The target is the lipopolysaccharide export system protein LptA from Oceanicoccus.

Target sequence: MRHRLSYTLATLVLALLHQTSMALPEDSKLPINIQSDRASQKTNTDGEITEYFGNVLMTQGSLKISGDHIVVRSKNRKVISIVALGKPAHFEQQSDPAKAPIKADANKLDYRLKQDTVILSDNASIEQNGTTVTGQKIEYNIASEQVKAQGGKDESSRVQMVLIPETSSDTEASPTTENNNSKQP

Starting nanobody, numbered sequentially along the chain: QVQLQESGGGLVQPGGSLRLSCAASGSISYILNSGWYRQTPGNQRELVATITSDGRTDYADSLKGRFTISRENAENTVYLQMNSLKPEDTAIYYCKYFILGPSDPSGDYWGQGTQVTVSS

Predicted structure:
Amino acid sequence: MRHRLSYTLATLVLALLHQTSMALPEDSKLPINIQSDRASQKTNTDGEITEYFGNVLMTQGSLKISGDHIVVRSKNRKVISIVALGKPAHFEQQSDPAKAPIKADANKLDYRLKQDTVILSDNASIEQNGTTVTGQKIEYNIASEQVKAQGGKDESSRVQMVLIPETSSDTEASPTTENNNSKQP
Amino acid sequence: QVQLQESGGGLVQPGGSLRLSCAASGSISYILNSGWYRQTPGNQRELVATITSDGRTDYADSLKGRFTISRENAENTVYLQMNSLKPEDTAIYYCKYFILGPSDPSGDYWGQGTQVTVSS
């Protein structure tokens, strides 16, 4: 009897460890937490619009969004979309702890939850492990990890990619001489 | 569907003033952000001014003090007051609204543009 209870407890603990090491819930299924200086809500026939102002931080699992102004649209107690405005607004996610986090900046972030897609507009950039893409608009799909970038005619709005050689990927961007001086806009 | 109606452009002498307006109509749930952009031939549209749902404004640095953005919520209308106009202000001026739709995702809507010409 005591042996069977001990095996049952060990099996339960092993199952819990197994689940935590193999698969984690998607961020999109976890609670959304929002902190701000000020908030207001408007309810209409189309649902609720909740606006958050001032030093806004939104988290959902590993997903972090920050900005000056975040707007959440919800209907039937489900969040439909999240828009973040800032100079810049910031997006960060690390769904795989073995990989460097995805970090993105833009003056407007439009997270469309049903499409699992973040649209970055106006001075957009996205970075992982030192590799950076910049442009006027970047579309990032969270589930597929697909990145699409668009630029404009202006030199400052063209798509630019900086690739970090694999041998330096585990540390900060190379401290070697010329690359640090390339932090110009 | 959302429609934008721009007005107030035209020909003006240097030092003069114009007031642009842009009214949004149609199925509008919530206007989150609105603004004015301008475009000269051979160049991309550039930001002139924006205004948020809570009244915060932002301007291109070179235009501060001469241009003022404002809005009237009851009519879903945004205005651009342009003072001390210079020949280099000659451009097509576009309004833009960022709107949270009723059933659709949020989206950007652009006006057709209004010409402003400052004769030298």
């Amino acid at each position: 009897m005591r042996h069977r209870l001990s095996y049952t407890l060990a099996t339960l603990v092993l199952a819990l460890l197994h689940q935590t090491s193999m698969a984690l819930p998607e961020d999109s299924k976890l609670p959304i937490n929002i902190q701000s200086d000020r908030a207001s809500q408007k309810t209409n026939t189309d649902g609720e619009i909740t606006e958050y102002f001032g030093n806004v931080l939104m988290t959902q699992g590993s997903l972090k969004i920050s900005g000056d102004h975040i707007v959440v649209r919800s209907k039937n107690r489900k969040v439909i979309s999240i828009v973040a405005l800032g100079k810049p607004a910031h997006f960060e996610q690390q769904s795989d702890p073995a990989k460097a986090p995805i970090k993105a900046d833009a003056n407007k972030l439009d997270y469309r939850l049903k499409q699992d897609t973040v649209i970055l507009s106006d001075n957009a950039s996205i970075e992982q492990n030192g590799t950076t893409v910049t442009g006027q608009k970047i579309e990032y799909n969270i589930a597929s990890e697909q990145v699409k970038a668009q630029g404009g005619k202006d030199e400052s709005s063209r798509v630019q990619m900086v690739l970090i050689p694999e041998t330096s990927s585990d540390t900060e961007a190379s401290p070697t001489t010329e690359n640090n001086n390339s932090k110009q806009p | 569907q959302v429609q934008l109606q721009e007005s107030g452009g035209g020909l003006v002498q240097p030092g003069g003033s114009l007031r642009l307006s842009c009214a949004a109509s149609g199925s509008i749930s919530y206007i989150l952000n609105s603004g004015w952009y301008r475009q000269t031939p051979g160049n991309q549209r550039e930001l002139v001014a924006t205004i948020t749902s809570d009244g915060r404004t932002d301007y291109a640095d070179s235009l501060k003090g001469r241009f003022t953005i404002s809005r009237e919520n009851a009519e879903n209308t945004v205005y651009l007051q342009m003072n001390s106009l210079k020949p280099e202000d000659t451009a097509i001026y576009y309004c833009k609204y960022f709107i949270l739709g009723p059933s659709d995702p949020s989206g950007d809507y652009w006006g057709q543009g209004t010409q402003v010409t400052v004769s030298s």

All structures and binding effects here are computed, not measured, and may be mistaken.

## Design 1: Y30N and S53N

The starting nanobody cannot be placed reliably on LptA, so its contacts are unknown. What happens when Y30 in CDR1 and S53 in CDR2 both become asparagine?

Prediction: The pair underperforms in silico. Placement remains uncertain, and neither substitution can be singled out.

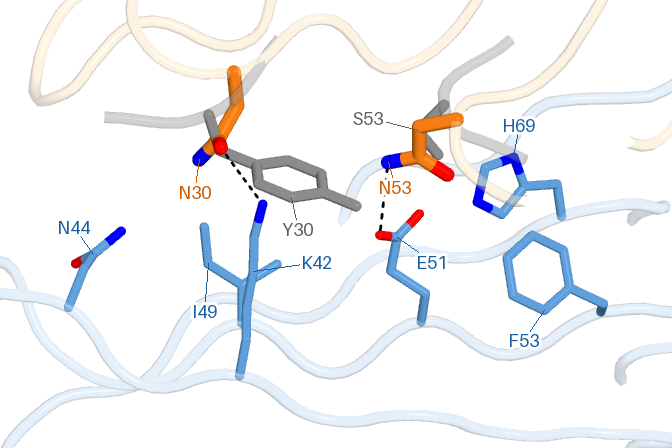
Y30N and S53N near target K42, E51 and F53, with old side chains gray, new ones orange and target residues blue. Each close-up shows one of several predicted models, with close polar atoms joined by dashes; the text follows the consensus of the predictions, so the two can differ.

## Design 2: D54L

Binder D54, in CDR2, has no known partner yet. How does trading its charge for leucine fare?

Prediction: D54L is predicted to be deleterious. There is still no dependable pose to explain why.

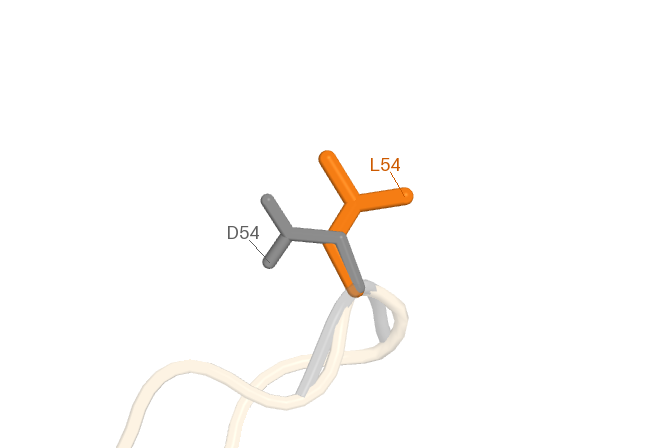
D54L, with the old binder overlaid on the new pose and no target residue close enough to draw.

## Design 3: L32W and R56G

What about enlarging L32 in CDR1 to tryptophan while reducing R56 in CDR2 to glycine, again without known contacts?

Prediction: Weaker binding is expected. The pose stays unresolved, and the starting sequence remains the working design.

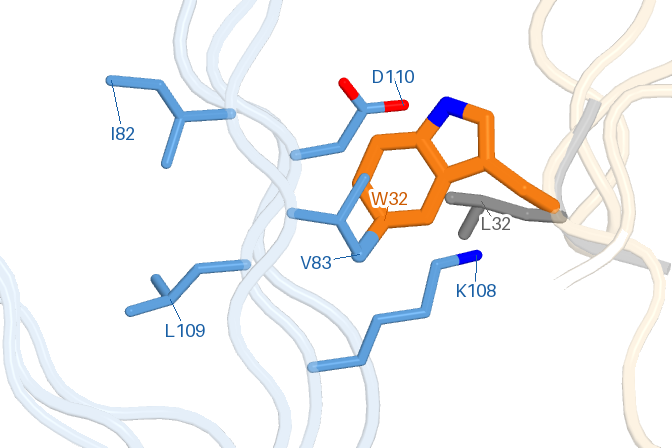
L32W near target V83, K108 and D110, with the old binder overlaid on the new pose.

## Design 4: Y30E

Binder Y30 still has no assigned contacts. What does glutamate do here?

Prediction: Y30E outperforms the start in silico and becomes the working design. A defined pose emerges, with E30 forming a salt bridge to target K42. That pairing probably helps anchor CDR1, despite the like charge of target E51 nearby.

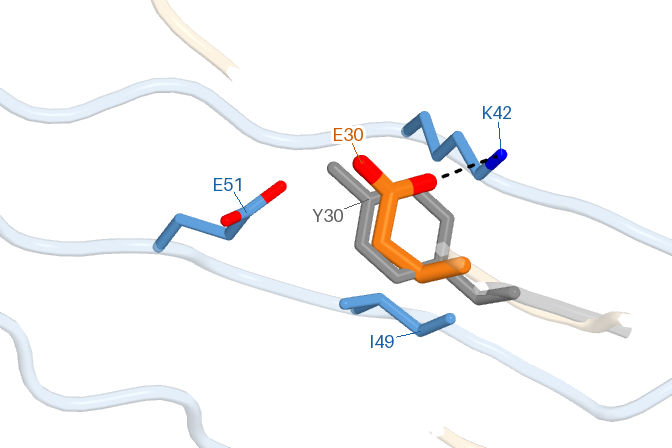
Y30E with target K42, I49 and E51.

## Design 5: S29A and D54H

Binder S29 now hydrogen-bonds to target D46, while binder D54 forms a salt bridge with target R38 and rests against F53. Can alanine and histidine stand in?

Prediction: This design is predicted to bind far more weakly, and its pose becomes uncertain. Losing either the hydroxyl or the negative charge could be responsible.

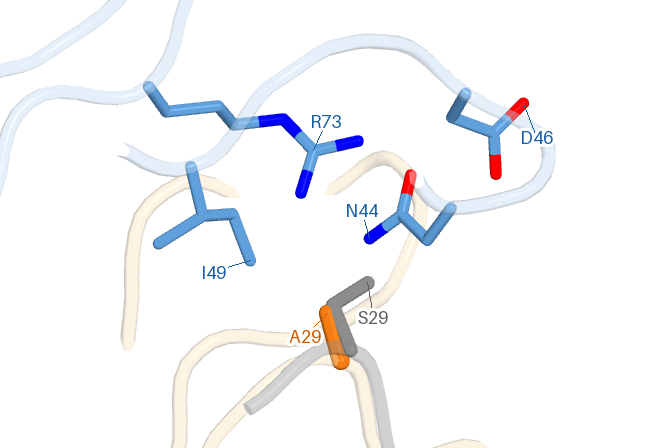
S29A with target N44, D46, I49 and R73.

## Design 6: P105S

In CDR3, P105 lies against target R112. What follows from replacing its rigid ring with serine?

Prediction: P105S is predicted to be highly beneficial and joins the working design. The backbones of binder S105 and S103 hydrogen-bond to target R73, replacing those of P102 and D104, and the binder's S29 bonds to R73 too. Removing proline probably lets the loop settle better around this arginine.

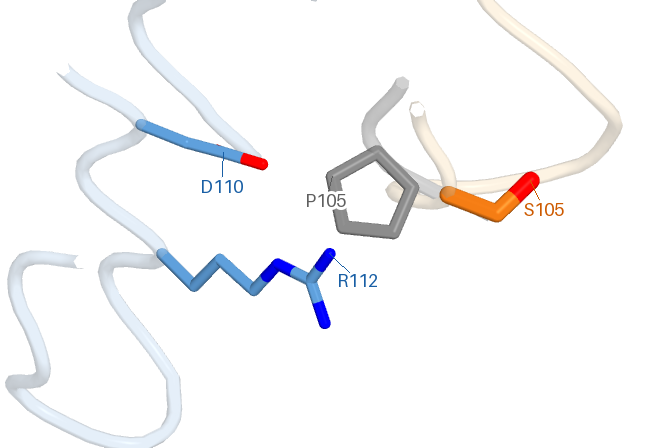
P105S with target D110 and R112.

## Design 7: S106P

The next binder residue, S106, hydrogen-bonds to target D110. Does proline suit this position?

Prediction: S106P underperforms in silico. Proline touches target V83 and D110 but cannot donate a hydrogen bond, and binder S105 loses its backbone bond to target R73. Those losses likely outweigh the added packing.

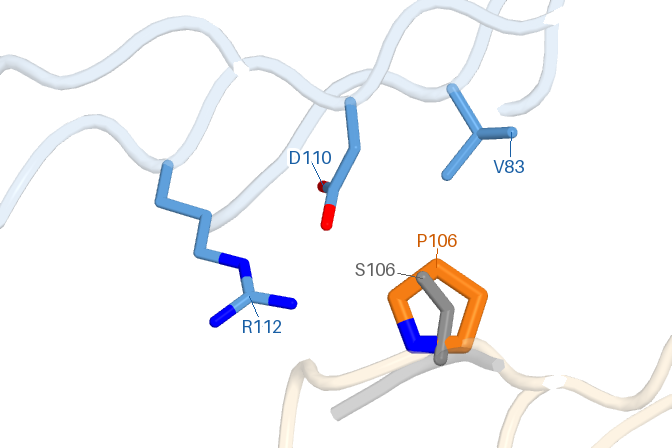
S106P with target V83, D110 and R112.

## Design 8: L32F and L100W

Binder L32 sits against target V71 and V83, and L100, in CDR3, against target I49 and R73. How do larger aromatic side chains fare at both sites?

Prediction: The pair is predicted to be severely damaging, leaving no reliable pose. Crowding is plausible, though this design cannot show at which site.

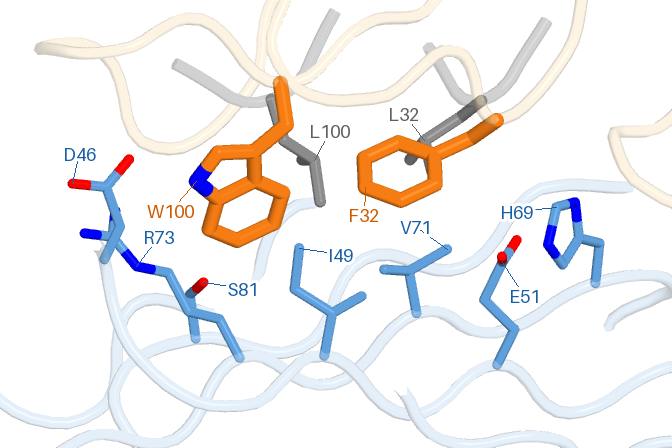
L32F and L100W with target residues including I49, V71 and R73.

## Design 9: L32F

What if only binder L32, the leucine against the target's valines, becomes phenylalanine?

Prediction: Much weaker binding is again expected, with no settled placement. This hydrophobic patch seems to fit leucine better than a broad, rigid ring.

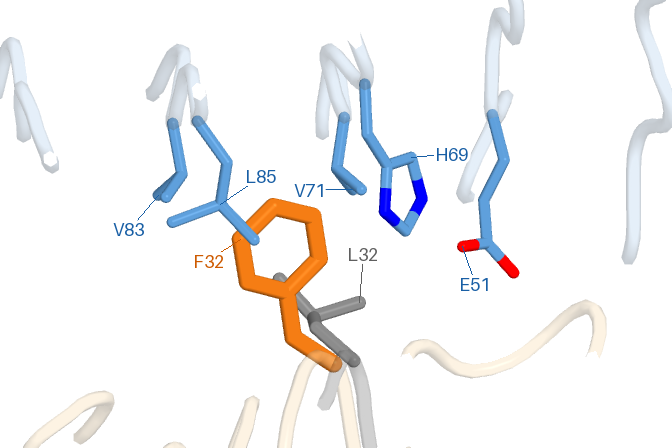
L32F with target H69, V71, V83 and L85.

## Design 10: S105Y and S106Y

Binder S105 bonds through its backbone to target R73, and S106 bonds to target D110. Can tyrosines, which also carry hydroxyls, replace both?

Prediction: The design underperforms badly in silico and loses its defined pose. One or both rings may be too bulky for this stretch of CDR3.

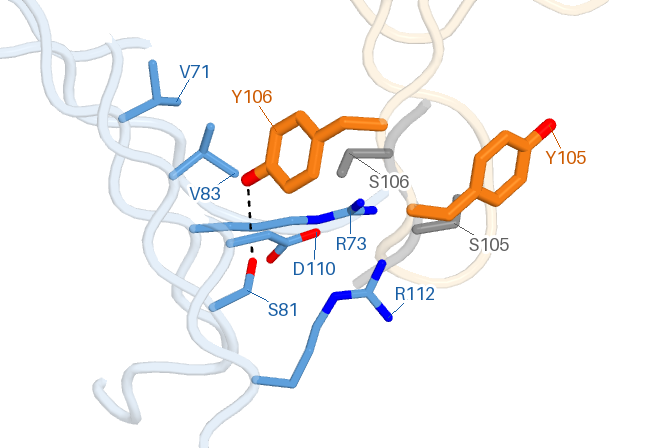
S105Y and S106Y with target residues including R73, D110 and R112.

## Design 11: K96W and S106K

In CDR3, K96 sits near the like-charged target K108, and S106 bonds to the acidic target D110. What do tryptophan at 96 and lysine at 106 bring?

Prediction: Together they are predicted to be strongly deleterious, and placement becomes unreliable. Added bulk, or a lysine near target R112, may outweigh any relief of repulsion, but the two substitutions cannot be separated.

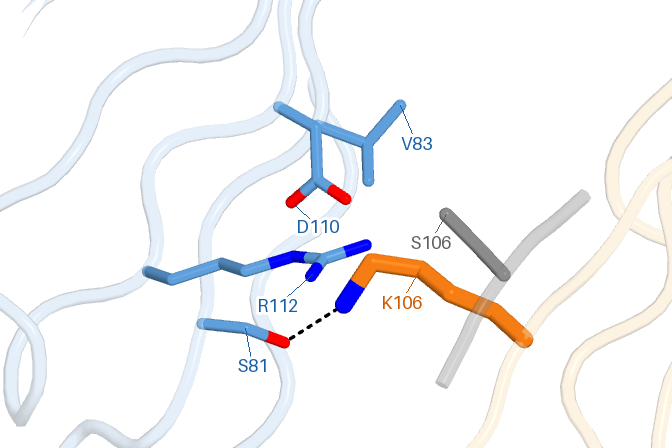
S106K with target S81, V83, D110 and R112.

## Design 12: L100W

Binder L100 contacts target I49 and R73. How does tryptophan do here with L32 left intact?

Prediction: L100W alone is predicted to bind far more weakly, without a trustworthy pose. The large ring may disturb the bonds around target R73. Either substitution from design 8 is thus enough for a steep predicted loss.

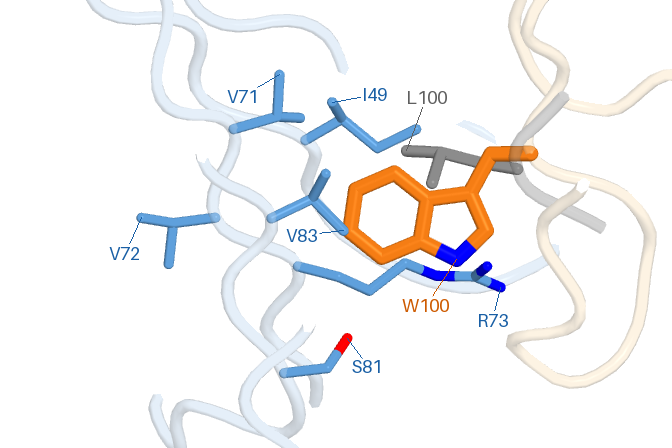
L100W with target residues including I49, V71 and R73.

## Design 13: N33E

N33, in CDR1, makes no consistent contact with the target. Does a negative charge here matter?

Prediction: N33E is predicted to be neutral and is not kept. E33 only grazes target L85 and K108. Elsewhere, binder Q44 gains a hydrogen bond to target S156 and binder D108 meets target K108, with no apparent net benefit.

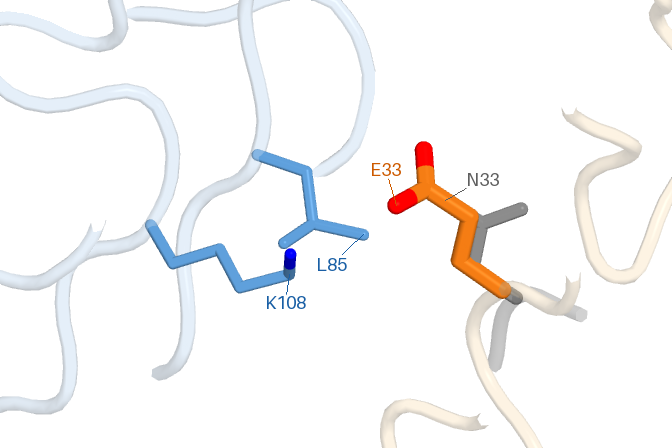
N33E with target L85 and K108.

## Design 14: T52Y

T52, in CDR2, also lacks a lasting target contact. What is the effect of a much larger tyrosine?

Prediction: T52Y is predicted to be tolerated, with no real gain, and is left behind. Tyrosine finds no regular partner either, which probably explains the indifference.

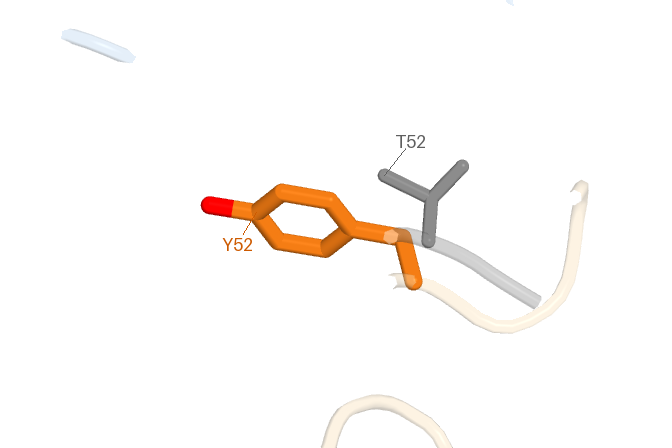
T52Y, with no target residue close enough to draw.

## Design 15: N33E and G107D

Neither binder N33 nor G107, in CDR3, touches the target consistently. What happens when both become acidic?

Prediction: The pair is predicted to be advantageous, and both substitutions are kept. Neither new residue holds a target contact, so direct interactions do not explain the gain. Since N33E alone is neutral, G107D appears to make the difference, by itself or together with E33.

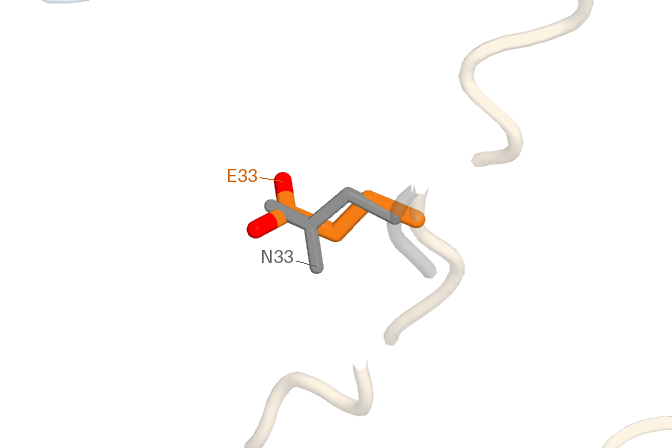
N33E, with no target residue close enough to draw.

## What LptA wants from a binder

Design 15 is the best overall, carrying Y30E, N33E, P105S and G107D. It far outperforms the start in silico, although its modelled interface is only moderately certain.

Final sequence: QVQLQESGGGLVQPGGSLRLSCAASGSISEILESGWYRQTPGNQRELVATITSDGRTDYADSLKGRFTISRENAENTVYLQMNSLKPEDTAIYYCKYFILGPSDSSDDYWGQGTQVTVSS

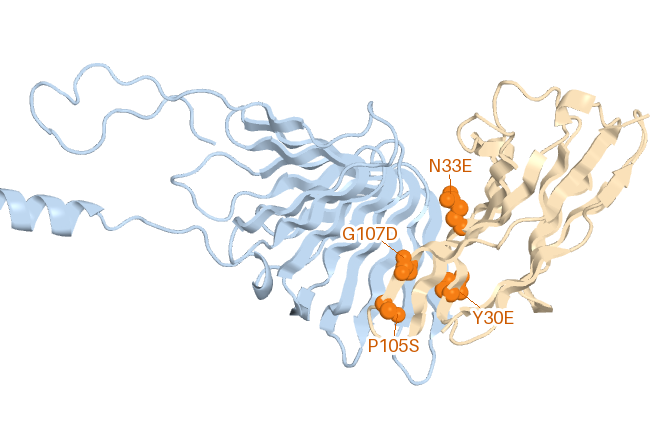
The final complex, with the target pale blue, the binder pale orange and side chains that differ from the start as orange spheres.

The predictions favor acidic binder residues facing the basic side chains on LptA's strands. Glutamate at 30, paired with target K42, has the most direct support. Binder D54, D58 and D108 also form salt bridges, to target R38, K87 and K108 respectively, though 58 and 108 are never varied.

For hydrophobic packing, they favor leucine at 32, against target H69, V71 and V83, and at 100, against target I49 and R73. Binder F98, also untested, covers target V83, L85 and K108.

In CDR3, the models prefer small polar residues at 105 and 106. The backbones of binder G101, S103 and S105 hydrogen-bond to target R73, while S106 bonds to target D110 and, through its backbone, R112. Aspartate at 107 is favored alongside E33 for unclear reasons.

The predictions argue against larger aromatics at 32 or 100, proline at 105 or 106, tyrosines at both of those positions, and giving up the aspartate at 54.